# A nanobody against the helices and strands of a LysR-family regulator

A phenylalanine on one of the target's helices is the most distinctive residue of the site examined here, which also takes in a neighbouring helix and an arginine-rich loop and strand. The target was a helix-turn-helix regulatory protein of the LysR family from Alphaproteobacteria, possibly a single domain of it, and the binder was a nanobody.

Target sequence: MRDINIKAIEYFESVARLGSVTKSAEELGVSPSAVSQQIRHLETQFGVKLFRREKRRLTLTQDGEILFQTAAQAFGALRNVRSAITRQRDLRNLIIRVSPSFGVRWLGPRIAGFLADNAEWNIRIDARAGKTVA

Starting nanobody: QVQLVESGGRLVQTGGSLRLSCAASGDISGTLFMGWFRQAPGKEREFVAAIHRFVDRTYYADSVAGRFTISRDNAKNTVALQMNSLKPEDTAIYYCAALAVGVDEADVVYWGQGTQVTVSS

The two are predicted to dock like this:
Amino acid sequence: MRDINIKAIEYFESVARLGSVTKSAEELGVSPSAVSQQIRHLETQFGVKLFRREKRRLTLTQDGEILFQTAAQAFGALRNVRSAITRQRDLRNLIIRVSPSFGVRWLGPRIAGFLADNAEWNIRIDARAGKTVA
Amino acid sequence: QVQLVESGGRLVQTGGSLRLSCAASGDISGTLFMGWFRQAPGKEREFVAAIHRFVDRTYYADSVAGRFTISRDNAKNTVALQMNSLKPEDTAIYYCAALAVGVDEADVVYWGQGTQVTVSS
Repeated sequence: MRDINIKAIEYFESVARLGSVTKSAEELGVSPSAVSQQIRHLETQFGVKLFRREKRRLTLTQDGEILFQTAAQAFGALRNVRSAITRQRDLRNLIIRVSPSFGVRWLGPRIAGFLADNAEWNIRIDARAGKTVA
Repeated sequence: QVQLVESGGRLVQTGGSLRLSCAASGDISGTLFMGWFRQAPGKEREFVAAIHRFVDRTYYADSVAGRFTISRDNAKNTVALQMNSLKPEDTAIYYCAALAVGVDEADVVYWGQGTQVTVSS
């Protein structure tokens, strides 16, 4: 079974999303060379190129597009949940109202990890009313 | 063969609004942004706005921030530039562009033909 390097995928996702190794280094709190190294490590691990160099510019390969679309969706979802929680951080009792069939299945698992590390919060998912808070 | 085709450029009055559209045909794989550059008479071409092809990320030149809004329609493979509160200094040929990893002119992989926008006093 091959290990998935989530950290390297995060670095790759950041570069492709921001369109800048420098802005990605700022976002990630690392040097630009560390970003480049992690991306090269990811390419070696996957056995494919994710970027290619054309006339001094960096383009995304087809494999890179496939990986990016999945990674962007996953990390985008996590950033959205974190932002929603942060905006309501002075509420120790938080009620999130979502549609019954869709929001509860999608949102519940993503909150579980947060609560494991932040036990002072009381977060309840209310699927009855169909209104969405986050 | 990749082609970027702009439309919507015309004469408008100061304070008016205009919407430019750009349709991409062909394989633009490897590009991450689509955007707009403009060139006024006697000036160098300058960046206006860019939008990421896959995520909700946009960039604007300071001179147009708050007045222009870039958007995309992935189903039609098009990008649009809504231009509000137009000024005479916005008069230029507007070029659609498909860009690699970056939003600078050096990152442009494909250029459109350009569409003329003229803002009268």

All structures were computed, and every reported effect rests on a prediction of the interface, not on a measurement. Residues are numbered sequentially along each chain, without an antibody numbering scheme. Each trial made one edit to the parent, meaning the best design up to that point, and was compared with it.

## CDR1 and its neighbouring loops

In the first trial, G30E in CDR1, predicted affinity for the target decreased. Glutamate added a negative charge and removed glycine's backbone freedom. Neither the starting design nor the variant could be placed reliably on the target, so no contact explained the difference.

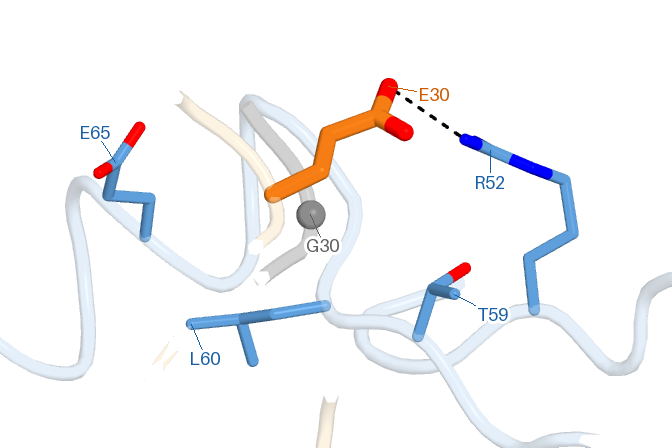
The G30E edit with target Arg52, Thr59, Leu60 and Glu65; in all close-ups the old side chain is gray, the new one orange and the target's residues blue. The close-ups each come from a single predicted structure, whose polar contacts are dashed; the text follows the consensus of the predictions, so the two can differ.

With V55L in CDR2, the parent remained the better predicted binder. Leucine kept the position hydrophobic while adding a carbon, but the binding mode stayed uncertain and the cause could not be traced.

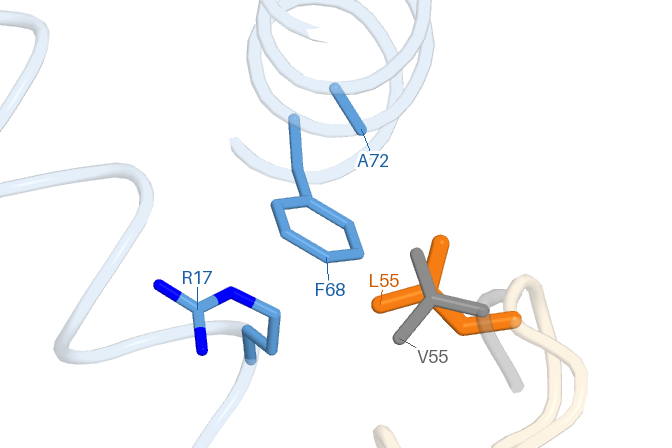
The V55L edit with target Arg17, Phe68 and Ala72.

The G102A variant, altered in CDR3, was predicted to bind worse. The added methyl group may have restricted the loop, although there was again no dependable model against which to check this.

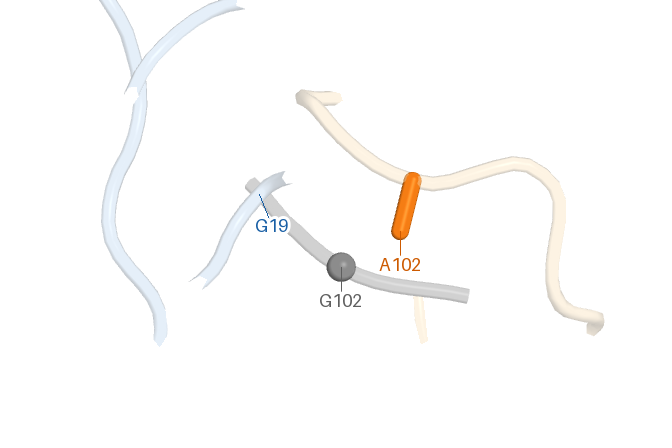
The G102A edit with target Gly19.

Owing to G30A, the modelled complex weakened, and its geometry remained unresolved. Since a small neutral side chain had fared worse here as well, charge alone seemed unlikely to explain the glutamate result.

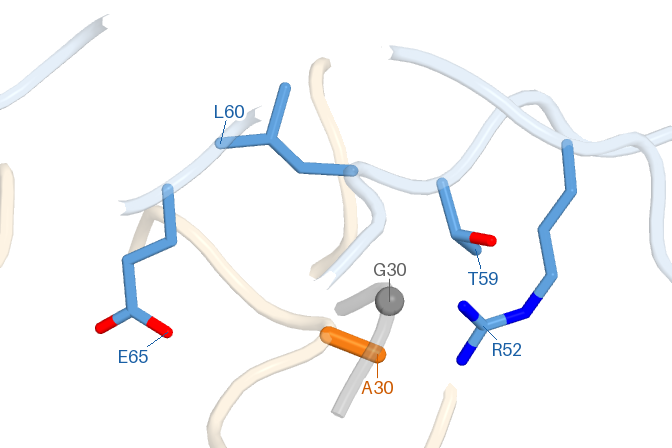
The G30A edit with target Arg52, Thr59, Leu60 and Glu65.

For the L32A variant, also in CDR1, predicted affinity improved greatly. The nanobody now took up a well-defined position, with Ala32 lightly touching target Ala16 and Leu60. Such slight contacts were unlikely to supply the gain themselves; more plausibly, leucine had been too bulky to let the surfaces meet. This variant became the parent.

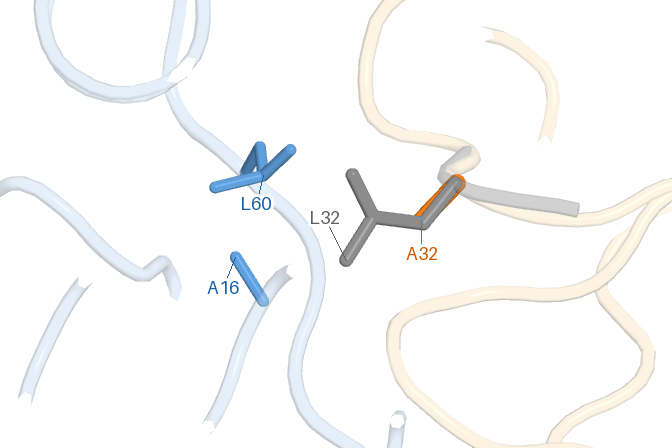
The L32A edit with target Ala16 and Leu60.

## The CDR2 and CDR3 contact surfaces

After A106E in CDR3, predicted affinity decreased sharply. Alanine had only grazed target Arg57, whereas glutamate formed a salt bridge with target Arg56. The contacts did not explain the loss, though an exposed ion pair often gains little once the displacement of water is paid for. The edit was dropped.

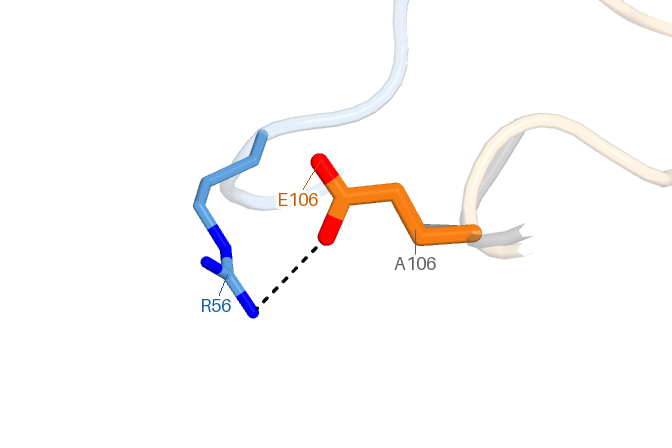
The A106E edit with target Arg56.

The parent also outperformed F54L, in CDR2, as a predicted binder. Phenylalanine had rested against target Phe68 and Gln69. Leucine met target Glu65 and Phe68 instead, and binder Val55 lost its contact with target Arg17. The broad aromatic ring probably covered this helix better and helped to position the adjacent residue.

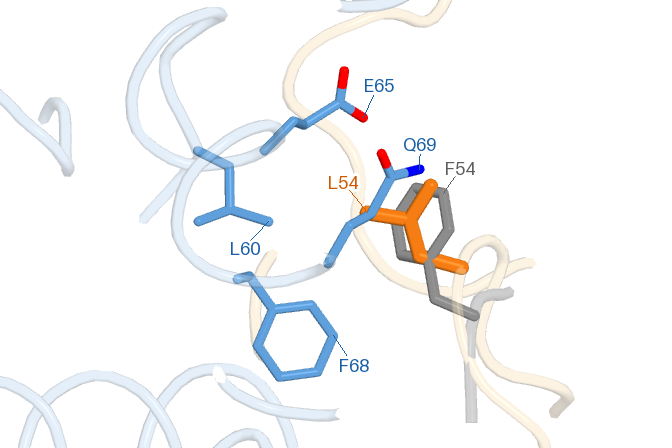
The F54L edit with target Leu60, Glu65, Phe68 and Gln69.

The V103K variant was predicted to bind far worse. Valine at this CDR3 position had made no consistent contact with the target, yet with lysine the complex could no longer be modelled reliably. No lost contact accounted for this, but a changed loop shape, or a positive charge near a site rich in basic residues, might have done so.

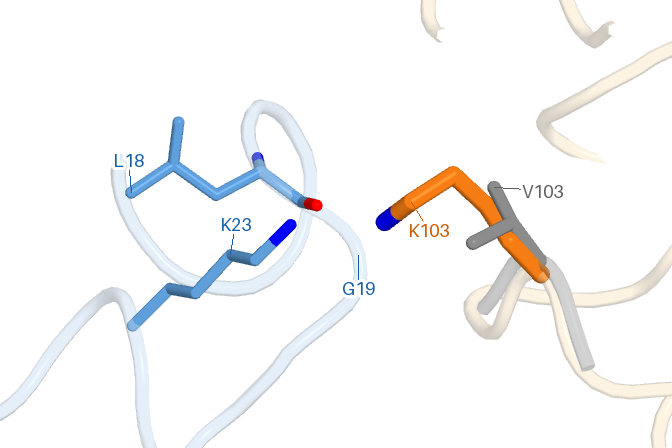
The V103K variant laid onto the parent's pose, with target Leu18, Gly19 and Lys23.

With Y59M in CDR2, the computed complex weakened greatly and lost its defined arrangement. Tyrosine had made a hydrogen bond to the backbone of target Leu18 while lying against target Lys23. Methionine has neither the hydroxyl nor the rigid ring, so it presumably could not anchor this edge of the interface.

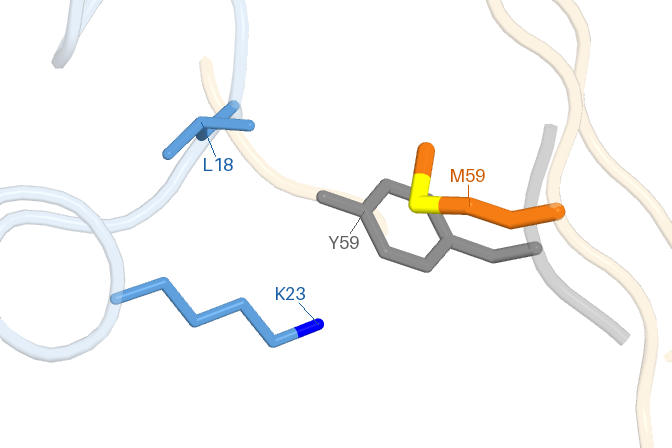
The Y59M edit with target Leu18 and Lys23.

For V101F in CDR3, predicted affinity declined steeply, and no reliable placement remained. Valine had nestled among target Val15, Gly19, Phe51, Leu58 and Thr59, with its backbone hydrogen-bonded to that of target Leu58. A phenyl ring was probably too large for this enclosed, mostly nonpolar pocket, and may also have pushed the backbones apart.

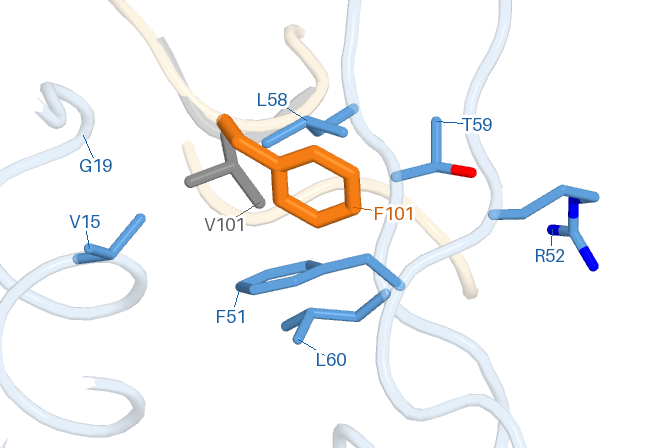
The V101F variant laid onto the parent's pose, with target Val15, Gly19, Phe51, Leu58, Thr59 and Leu60.

## The helical face and the strand edge

With R57V in CDR2, predicted affinity increased. The binder's arginine had lain against target Leu18, but it had also brought its positive charge close to target Arg17. Valine instead made a nonpolar contact with Arg17, whose side chain has a hydrocarbon stem. Relief of charge repulsion was the likely benefit, and the edit joined L32A in the parent.

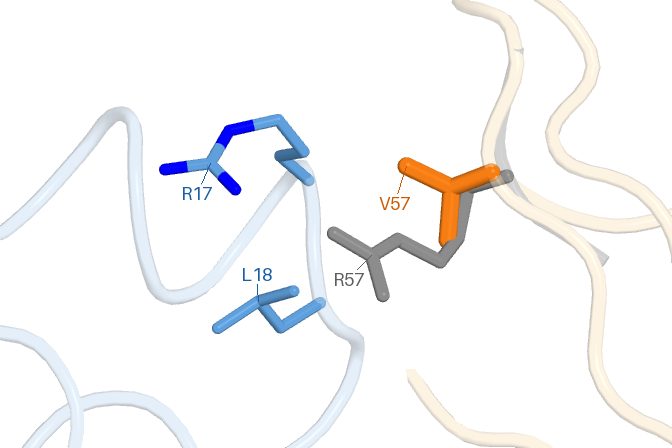
The R57V edit with target Arg17 and Leu18.

Against F54S, the new parent was by far the better predicted binder. Small, polar serine replaced the ring that had covered target Phe68 and Gln69, and the binding mode became uncertain. Together with the milder loss for leucine, this suggested that the position needed a large hydrophobic surface, preferably aromatic.

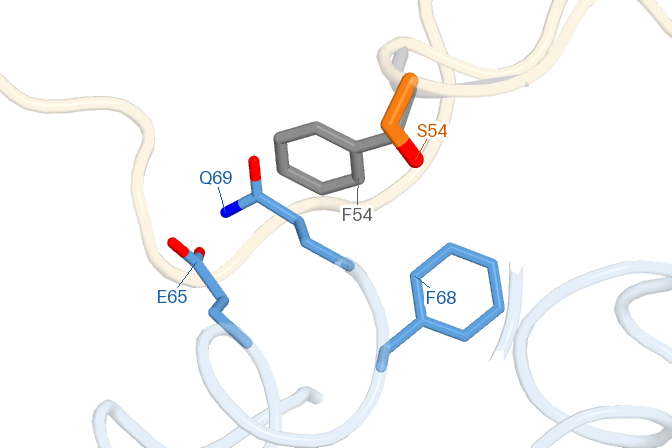
The F54S variant laid onto the parent's pose, with target Glu65, Phe68 and Gln69.

The A100G variant, in CDR3, was predicted to bind better. Alanine had pressed against target Thr59, whereas glycine only brushed target Leu58 and Thr59. Binder Val101 gained a contact with target Leu60, while binder Tyr59 lost its packing against target Leu18. Removing the methyl group may have let the loop settle more closely along the strand, and the edit was carried forward.

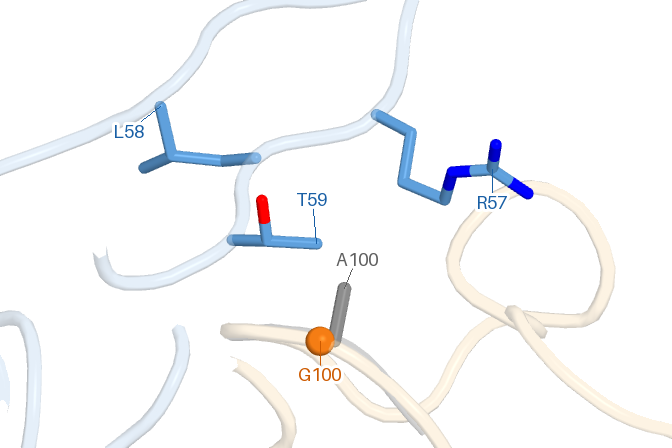
The A100G edit with target Arg57, Leu58 and Thr59.

As a result of H52L in CDR2, the modelled complex weakened greatly and no longer had a dependable geometry. Histidine had hydrogen-bonded to the backbone of target Ala16 and contacted target Arg17 and Phe68. Leucine could offer bulk but no side-chain hydrogen bond, so the site appeared to need a flat ring with a polar atom.

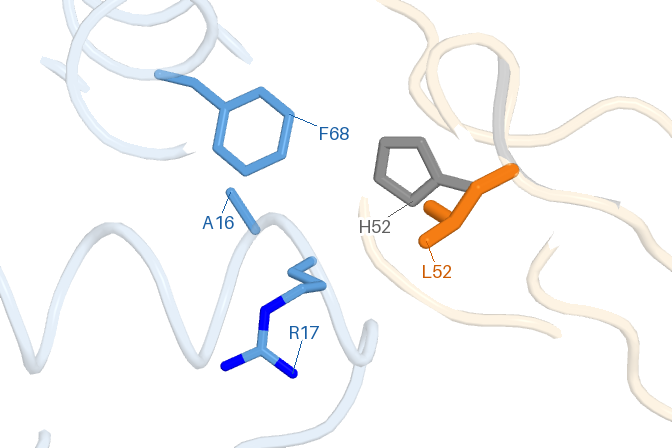
The H52L variant laid onto the parent's pose, with target Ala16, Arg17 and Phe68.

For G100M, predicted affinity declined sharply. Glycine had just touched target Leu58 and Thr59, and with methionine the nanobody could not be positioned with confidence. Glycine's advantage over both alanine and methionine implied that there was little room beside the strand.

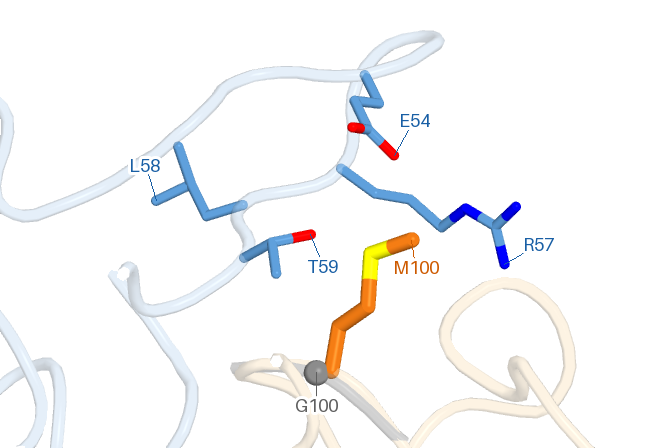
The G100M edit with target Glu54, Arg57, Leu58 and Thr59.

With G30V in CDR1, predicted affinity decreased greatly. Glycine and valine both made a backbone-to-backbone hydrogen bond with target Leu60, so the contacts did not explain the result. Glutamate and alanine had also fared worse, albeit in uncertain models, which suggested that this position depended on glycine's small size or backbone freedom.

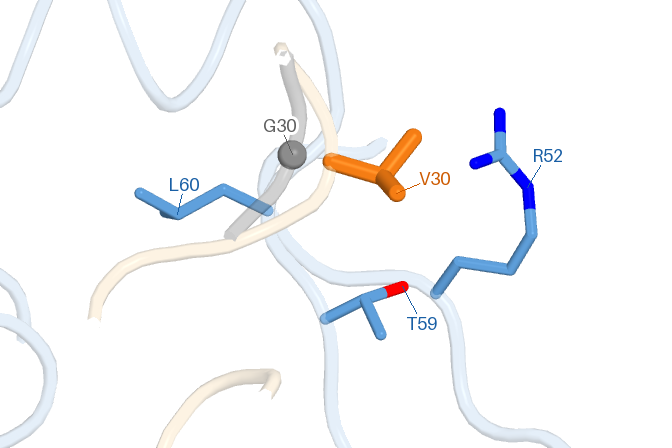
The G30V edit with target Arg52, Thr59 and Leu60.

The parent far outperformed Y59L as a predicted binder. Leucine lost the hydrogen bond to the backbone of target Leu18 and kept only a faint contact with target Lys23, while binder Val101 lost its contact with target Leu60. As with methionine, hydrophobicity alone seemed unable to replace tyrosine's ring and hydroxyl.

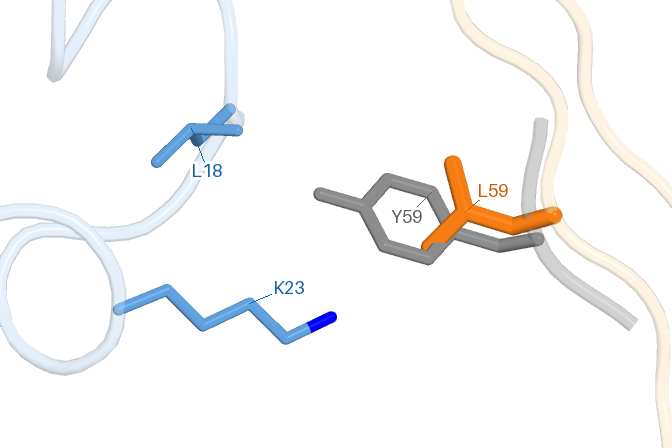
The Y59L edit with target Leu18 and Lys23.

The D107M variant, in CDR3, was predicted to bind better. Aspartate had made only glancing contact with target Arg56, Arg57 and Leu58, whereas methionine lay firmly against target Arg57 and Leu58. Despite the nearby positive charges, a flexible nonpolar chain apparently suited the arginine stem and the leucine better than a short acid did. The edit was retained.

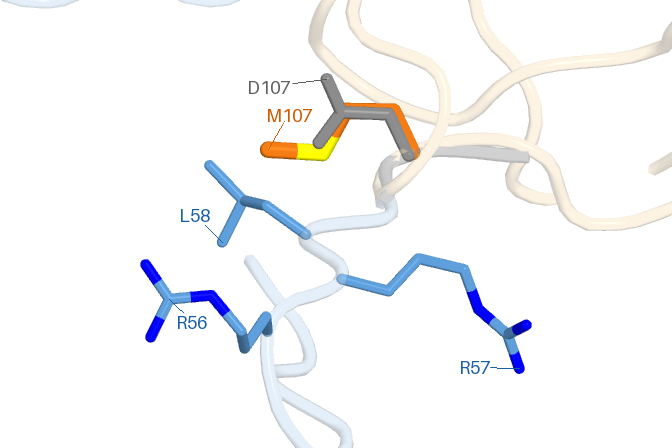
The D107M edit with target Arg56, Arg57 and Leu58.

## The complete interface

The best design carried L32A, R57V, A100G and D107M. It was predicted to bind far better than the starting nanobody, and its interface was modelled with confidence.

Final nanobody: QVQLVESGGRLVQTGGSLRLSCAASGDISGTAFMGWFRQAPGKEREFVAAIHRFVDVTYYADSVAGRFTISRDNAKNTVALQMNSLKPEDTAIYYCAALGVGVDEAMVVYWGQGTQVTVSS

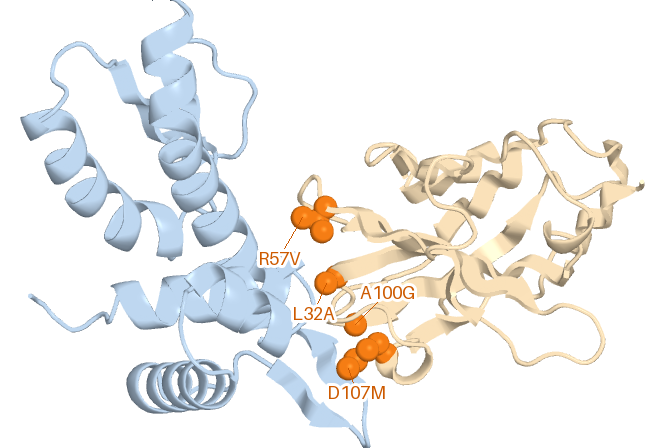
The whole final complex, with the target in pale blue, the binder in pale orange and the side chains that differ from the start as orange spheres.

On the target's helices, the predictions favored CDR2 rings that combined packing with specific fit. Binder His52 and Tyr59 hydrogen-bonded to the backbones of target Ala16 and Leu18, and Phe54 covered target Glu65, Phe68 and Gln69. Compact, uncharged valines at binder positions 55 and 57 lay against target Arg17, while binder Phe33, which was never varied, met target Leu18 and Gly19.

Along the strand, the predictions favored backbone pairing and close nonpolar contact. Binder Gly30 paired with target Leu60, and Val101 paired with target Leu58 while filling the adjacent pocket. Binder Met107 and Val109 rested against target Arg57, to which the backbone of Val108 was hydrogen-bonded. Glycine at binder positions 30 and 100 and alanine at 32 appeared to permit this close approach.

The predictions disfavored extra bulk at those small positions or at 101, loss of the CDR2 rings, and positive charge at binder positions 57 or 103. Nor did they reward acids placed by the target's arginines: at binder positions 106 and 107, the uncharged residue was the better predicted choice.